Biochemist: What is the target, and where does the binder sit?

Structural biologist: It is a mobile element protein from Bacilli, possibly a single domain of it. The site consists mainly of helices near its C-terminus, the loop between them and the tail that follows. All structures and effects here come from comparing computed models, not from measurement.

Biochemist: This is the target sequence: MIKQLTDQSGILLTDITYIPLNHTWCYLASVYNPVTRRVIAYQLNTQMTKELATNVITQVMAQAVKPQIIHSDMGSQYTSDLFKNTLSKYGIKHSYSRKGQPGDNARIESFHSILKREYVNFQDFKTIHEAIAGIDNYIRWYNSDRISLVA

The starting design, a 66-residue minibinder with two helices, is: QIRRRPGESDDEFVERAARRQLRKKRRFINENVIKPGKAKLTPAEIEAAFAEIYQANLREARGRLQ

Computed backbone of the complex, before any changes:
Amino acid sequence: MIKQLTDQSGILLTDITYIPLNHTWCYLASVYNPVTRRVIAYQLNTQMTKELATNVITQVMAQAVKPQIIHSDMGSQYTSDLFKNTLSKYGIKHSYSRKGQPGDNARIESFHSILKREYVNFQDFKTIHEAIAGIDNYIRWYNSDRISLVA
Amino acid sequence: QIRRRPGESDDEFVERAARRQLRKKRRFINENVIKPGKAKLTPAEIEAAFAEIYQANLREARGRLQ
């Protein structure tokens, strides 16, 4: 049995993506475990705020397992004092992506691409409640659907 | 989990895995997301979307095999 990634990192990835909603956008913040390939926390909001970025961290901390590192890009929501202070409060180290650097951070970008290709692009969400319900249903399915190749 | 069969080449294994994953994703979408009369996409656009999903499944399976 061969591990795909080292288990010693204790790293989770976080990012925000845009989801079409009627004639506008809503925003999905996600926290992703690149080792297990599971979505750990997520939240939709009609506004992209620093609170959206921190609320998903609070969701993670309500679970039994505390990450050692949260990794993000350098977006203003992740360089904000609110986000930095939230991670410091929980004793979590913060890691940032840099341009053109391959790595585990690509896995949350890939998850957001998969979500759009496999689900969002088939939808015409008219209300935030439809988007929340639909994405919740998709993520539950996504987390249960883990293909593993055994050579 | 999907296991390589005796004598199955890398390409055969990857293709079988990609087709299995496509069947699961198509079932989920057909049963839970696409609704008659409210679909965003035409039937032709839906089939094109599944073709893209299949190609993405192939790339993923190849990457995992390496």

Each round mutates the best binder so far, the template. What happens with tyrosine in place of Lys40 and leucine in place of Ile53?

Structural biologist: Lys40, in the binder's connecting loop, rests against target Gln123, and Ile53, in the second helix, against target Arg117 and Glu118. Predicted affinity is far lower. The binder cannot be placed reliably, so no contacts explain the loss or single out either mutation.

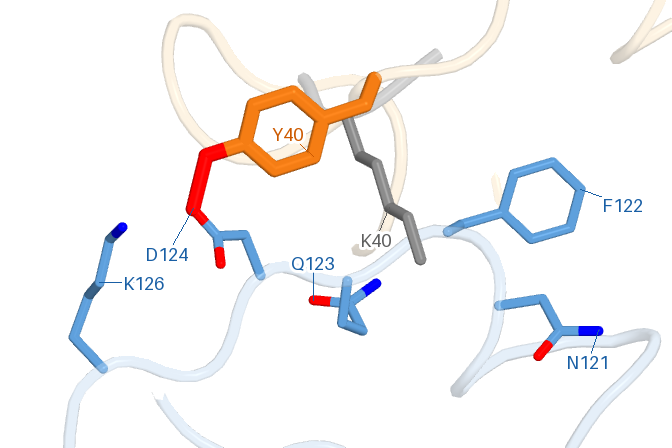
Tyrosine in place of Lys40 near target Phe122 and Gln123, with the old side chain gray, the new one orange and target residues blue. These views use one predicted model apiece and draw its polar contacts as dashes; the text follows the consensus of the predictions, so the two can differ.

Biochemist: What about leucine in place of Phe28 and arginine in place of Lys40?

Structural biologist: Phe28, in the first helix, lies against target Asn137, Tyr138 and Trp141, while Lys40 meets target Gln123. Computed binding goes down sharply, again without a dependable pose. Losing a ring among aromatic neighbors may be costly, but arginine could also contribute.

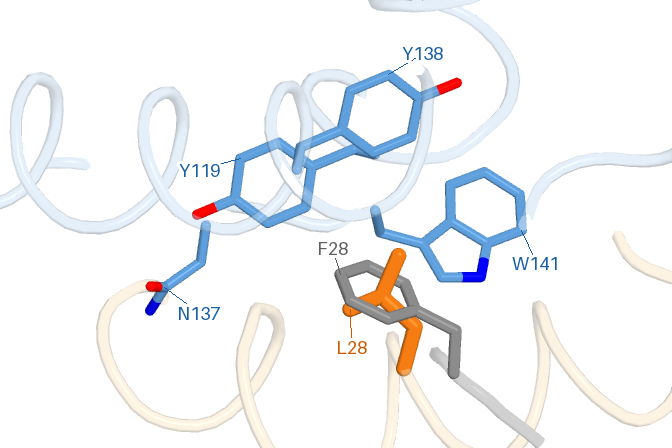
Leucine in place of Phe28, beside target Asn137, Tyr138 and Trp141.

Biochemist: And tyrosine in place of Lys25, alone?

Structural biologist: Lys25, in the first helix, forms a salt bridge with target Glu118 and leans on target Trp141. Predicted binding is essentially unchanged, so the template stays. Tyrosine keeps both neighbors and hydrogen-bonds to the Glu118 backbone, perhaps compensating for the lost charge pair.

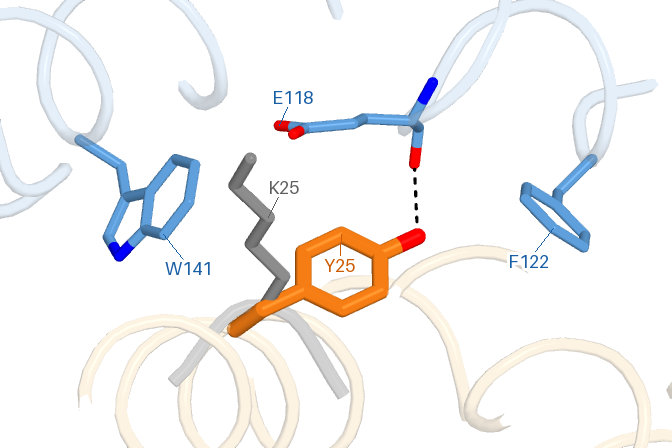
Tyrosine in place of Lys25, with target Glu118, Phe122 and Trp141.

Biochemist: How do asparagine in place of Gln21 and aspartate in place of Glu60 fare?

Structural biologist: Gln21, in the first helix, hydrogen-bonds to target Asp145 and touches target Ile147. Glu60, in the second, pairs with target Arg37. The combination is strongly disfavored by the calculation, and no trustworthy pose emerges. Each side chain loses a methylene, so either might fall short of its partner.

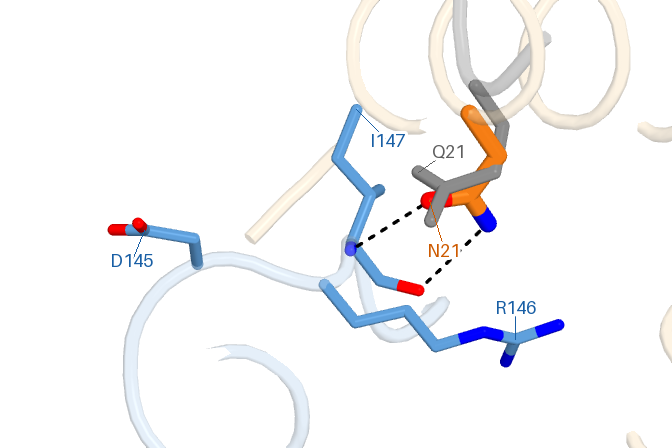
Asparagine in place of Gln21, near target Asp145, Arg146 and Ile147.

Biochemist: What follows from leucine in place of Ile29 and isoleucine in place of Leu65?

Structural biologist: Ile29, in the first helix, contacts target Glu118 and Phe122. Leu65, near the binder's end, grazes target Leu149. This variant underperforms in silico. Leu29 trades Glu118 for target Tyr119, Ile65 remains marginal, and binder Arg4 and Phe13 lose some contact with the target's tail. The altered shapes may shift the fit.

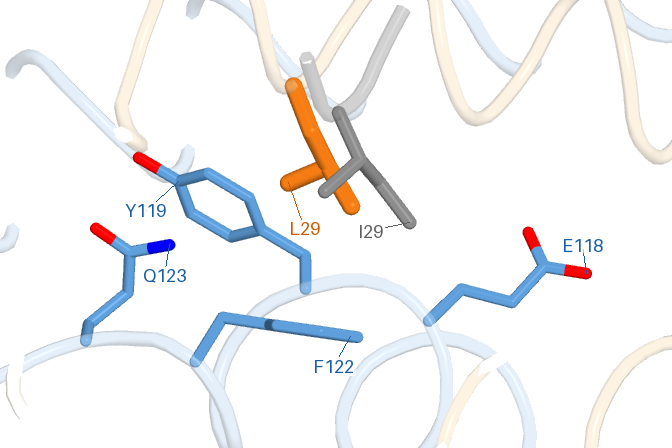
Leucine in place of Ile29, among target Glu118, Tyr119 and Phe122.

Biochemist: Suppose we have aspartate in place of Val33 and tryptophan in place of Arg64?

Structural biologist: Val33, in the first helix, sits against target Tyr119 and Gln123. Arg64, in the second, lies close to the like-charged target Arg37 and hydrogen-bonds to the backbone of target Ile147. Predicted binding is reduced. Tryptophan covers target Ile147 through Leu149, but aspartate hardly reaches Gln123. Losing valine's nonpolar contact, or arginine's hydrogen bond, may outweigh any relief of repulsion.

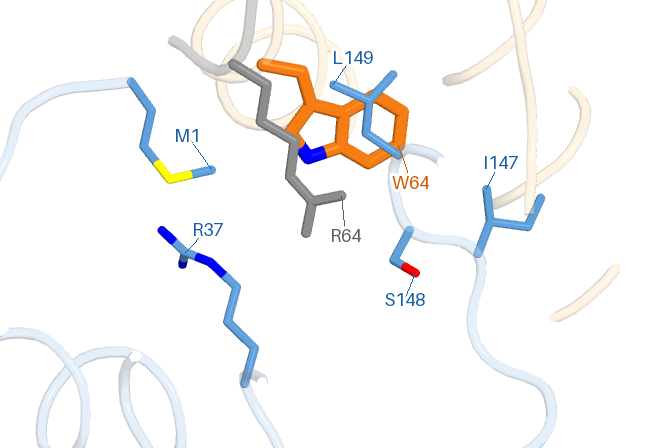
Tryptophan in place of Arg64, by target Arg37, Ile147, Ser148 and Leu149.

Biochemist: What about arginine in place of Phe28 with tyrosine in place of Ala56?

Structural biologist: Phe28 occupies the patch around target Tyr138 and Trp141, and Ala56, in the second helix, brushes target Arg117. Predicted affinity is much lower, and the binder's placement is uncertain. A charge may suit that aromatic patch poorly, or tyrosine may crowd position 56.

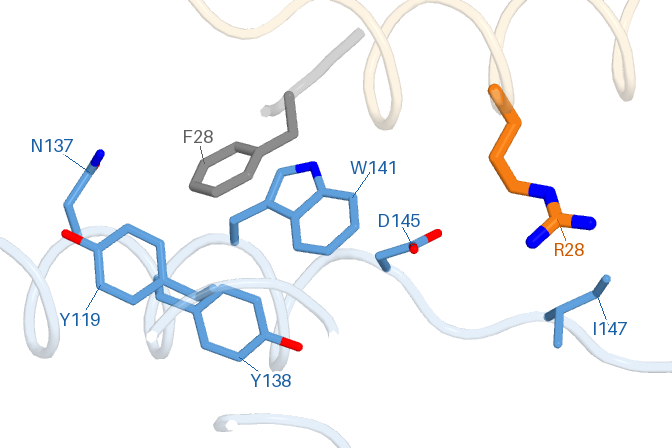
Arginine in place of Phe28, overlaid on the earlier design's pose, with target Tyr119, Tyr138 and Trp141.

Biochemist: And tyrosine in place of Lys25 together with methionine in place of Asn57?

Structural biologist: Lys25 meets target Glu118 and Trp141, whereas Asn57, in the second helix, has no consistent partner. Computed binding goes up, and this becomes the template. Tyr25 again bonds to the Glu118 backbone, and Met57 lightly touches target Glu118 and Arg146. Since Tyr25 alone is neutral, methionine appears to make the difference, at least alongside it. Its faint contacts do not explain why.

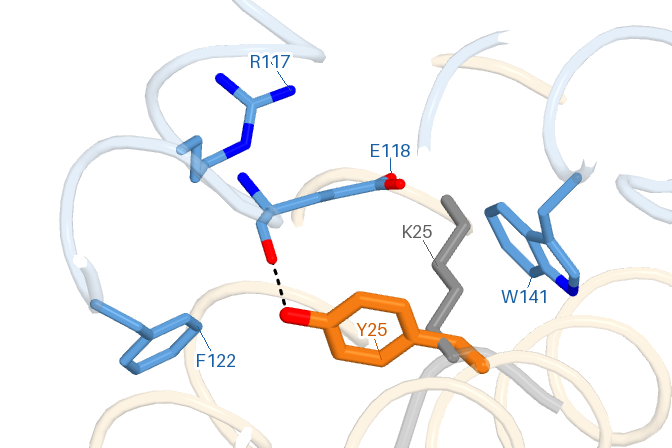
Tyrosine in place of Lys25, near target Arg117, Glu118 and Trp141.

Biochemist: On that template, what do glutamine in place of Lys40 and aspartate in place of Glu60 do?

Structural biologist: Here Lys40 touches target Phe122 and hydrogen-bonds to the backbone of target Asn121, while Glu60 pairs with target Arg146. Predicted binding is greatly reduced. Aspartate keeps the salt bridge, but glutamine has no stable contact. That suggests a cost at the loop, although Asp60 also appears in an earlier losing pair.

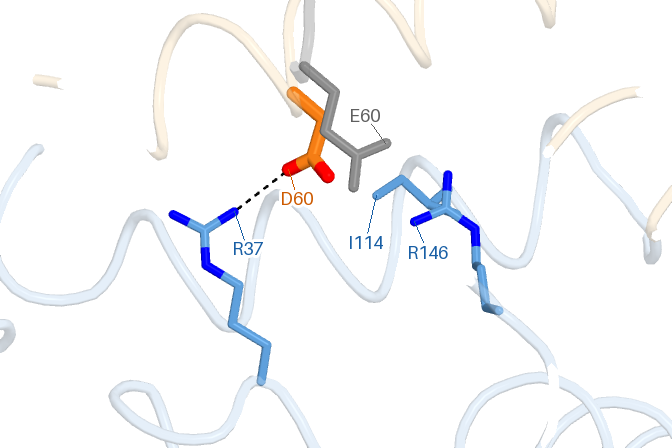
Aspartate in place of Glu60, with target Arg37, Ile114 and Arg146.

Biochemist: How about tyrosine in place of Gln21 and isoleucine in place of Phe28?

Structural biologist: Gln21 now contacts target Arg146 and Ile147, and Phe28 contacts target Tyr119, Asn137, Tyr138 and Trp141. The calculation heavily disfavors this pair. Tyr21 spreads along target Asp145 through Leu149, but binder Ile2, Arg20 and Lys24 lose Ile147, and Ile28 misses Asn137 and Tyr138. Tyrosine may displace useful neighbors while isoleucine underfills its patch.

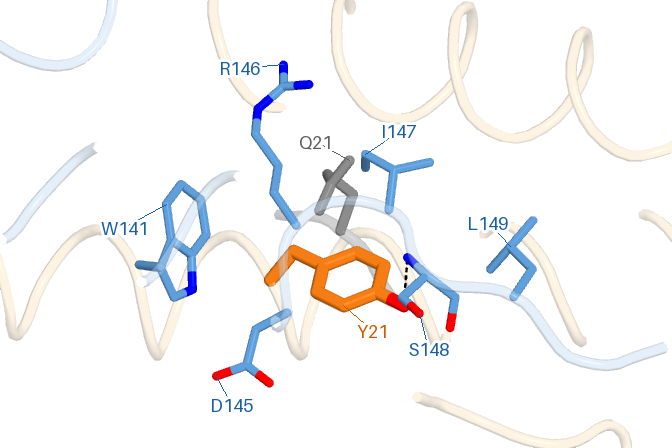
Tyrosine in place of Gln21, along target Asp145 through Leu149.

Biochemist: What comes of glutamine in place of Asn32 and threonine in place of Ile53?

Structural biologist: Asn32, in the first helix, hydrogen-bonds to target Asn137. Ile53 rests on target Arg117, Glu118 and Phe122. Computed binding goes down. Glutamine preserves the hydrogen bond, whereas threonine only skims Glu118, so the smaller, more polar residue at 53 is the likelier cause.

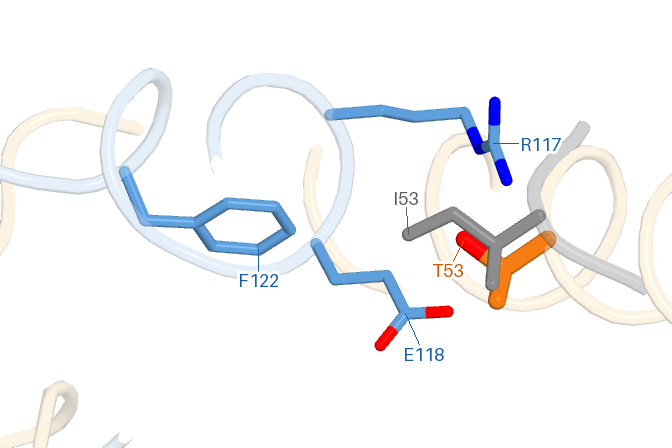
Threonine in place of Ile53, facing target Arg117, Glu118 and Phe122.

Biochemist: And tyrosine in place of Gln1 with glycine in place of Glu60?

Structural biologist: Gln1, at the binder's tip, just reaches target Ser148 and Val150, and Glu60 has its salt bridge to target Arg146. Predicted affinity is lower. Tyrosine lies more fully against those tail residues, but glycine loses the bridge and may loosen the helix, plausibly outweighing that contact.

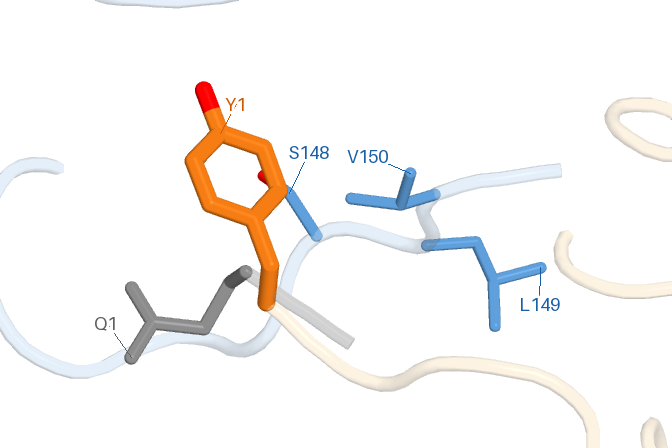
Tyrosine in place of Gln1, beside target Ser148, Leu149 and Val150.

Biochemist: What does lysine in place of Met57 do by itself?

Structural biologist: Met57 makes only glancing contact with target Glu118 and Arg146. The variant underperforms badly in silico. Lysine gains a salt bridge to Glu118, while binder Arg64 comes away from target Leu149. Perhaps stripping water from a positive charge near Arg146 costs more than the bridge repays.

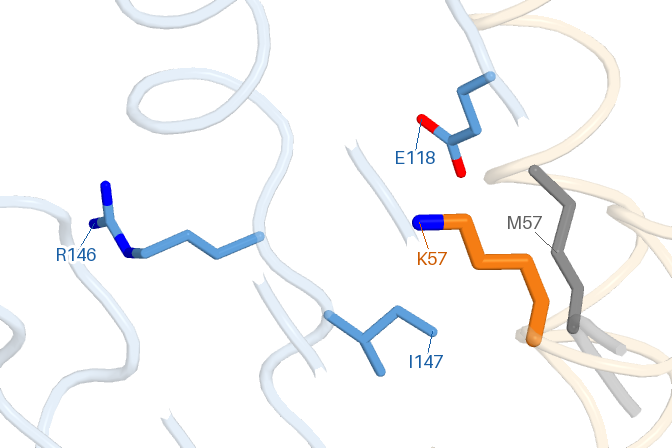
Lysine in place of Met57, near target Glu118, Arg146 and Ile147.

Biochemist: How does a round with asparagine in place of Gln21 and tyrosine in place of Phe28 go?

Structural biologist: Gln21 touches target Arg146 and bonds to the backbone of target Ile147, while Phe28 sits on the aromatic patch. Predicted binding is improved, and both mutations join the template. Asn21 keeps the backbone bond. Tyr28 stays against target Tyr138 and Trp141, adding hydrogen bonds to target Asn137 and the Tyr138 backbone, though binder Asn32 loses its own bond to Asn137. A ring with a hydroxyl plausibly suits this spot, but neither mutation is tested alone.

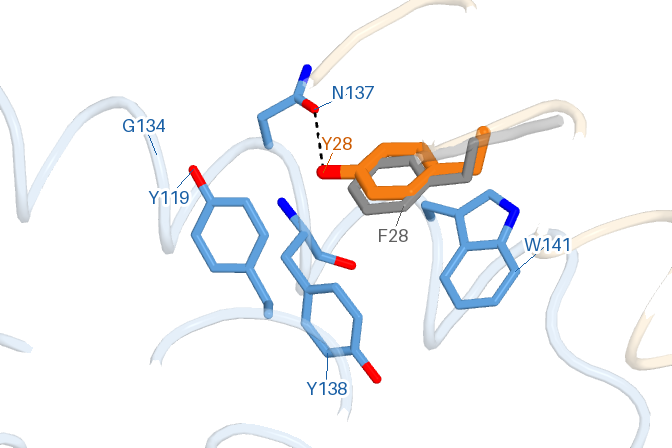
Tyrosine in place of Phe28, with target Asn137, Tyr138 and Trp141.

Biochemist: What about serine in place of Ala39?

Structural biologist: Ala39, in the connecting loop, has no lasting contact with the target. The mutation is favored by the calculation and is carried forward. Serine itself only brushes target Phe122, but binder Lys40 gains a backbone-to-backbone hydrogen bond with that residue, binder Ile29 settles against it, and binder Tyr28 reaches target Tyr119. The benefit may be indirect, through the loop's shape.

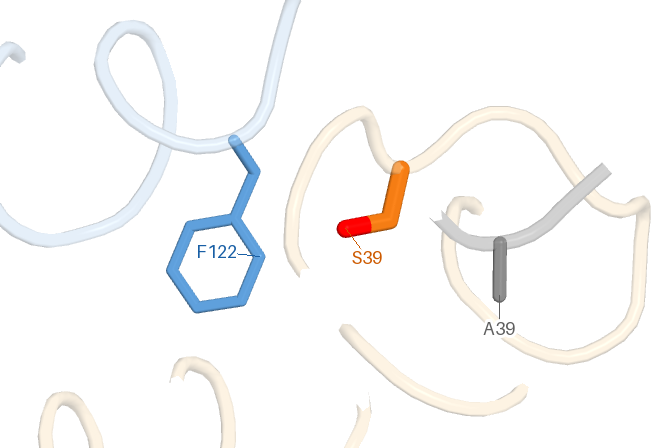
Serine in place of Ala39 near target Phe122, with the old binder overlaid on the new pose.

Biochemist: And tyrosine in place of Glu60?

Structural biologist: Glu60 still pairs with target Arg146. Computed binding goes down steeply. Tyrosine makes only faint contact with target Ser110, Ile114 and Arg146, which probably cannot replace the salt bridge.

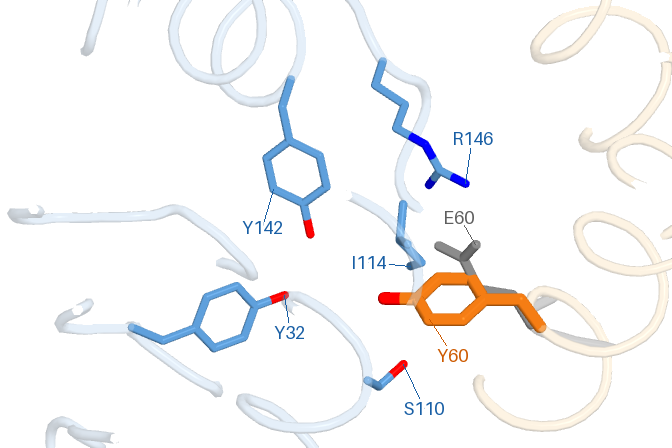
Tyrosine in place of Glu60, among target Ser110, Ile114 and Arg146.

Biochemist: Which design is best overall?

Structural biologist: The one carrying Asn21, Tyr25, Tyr28, Ser39 and Met57. Its predicted affinity is far higher than the starting design's, and its interface is modelled with confidence. Its sequence is: QIRRRPGESDDEFVERAARRNLRKYRRYINENVIKPGKSKLTPAEIEAAFAEIYQAMLREARGRLQ

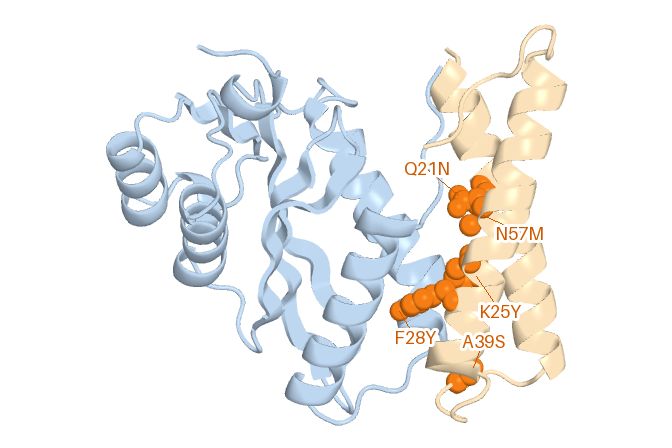
The final complex, with the target pale blue, the binder pale orange and side chains that differ from the start as orange spheres.

Biochemist: So what does this target want from a binder?

Structural biologist: The predictions favor an aromatic ring at binder position 28 against target Tyr138 and Trp141, best as tyrosine accompanied by Asn21. They favor nonpolar side chains around target Phe122, supplied by binder Ile29, Leu41, Ile46, Ala49 and Phe50, with Val33 and Ile53 covering adjacent surface and Ser39 and Lys40 in the loop. They also favor methionine at 57, alongside Tyr25, and glutamate at 60 opposite target Arg146. In the model, binder Ile2 holds the target's tail through backbone hydrogen bonds, helped by Asn21, Lys24 and Arg64.

The clearest things to avoid are lysine at 57 and tyrosine at 60, each strongly disfavored alone. The predictions also go against removing the ring at 28 or replacing Lys40 or Ile53, though that evidence comes from paired mutations. A larger side chain or a new salt bridge is not enough by itself to raise predicted affinity.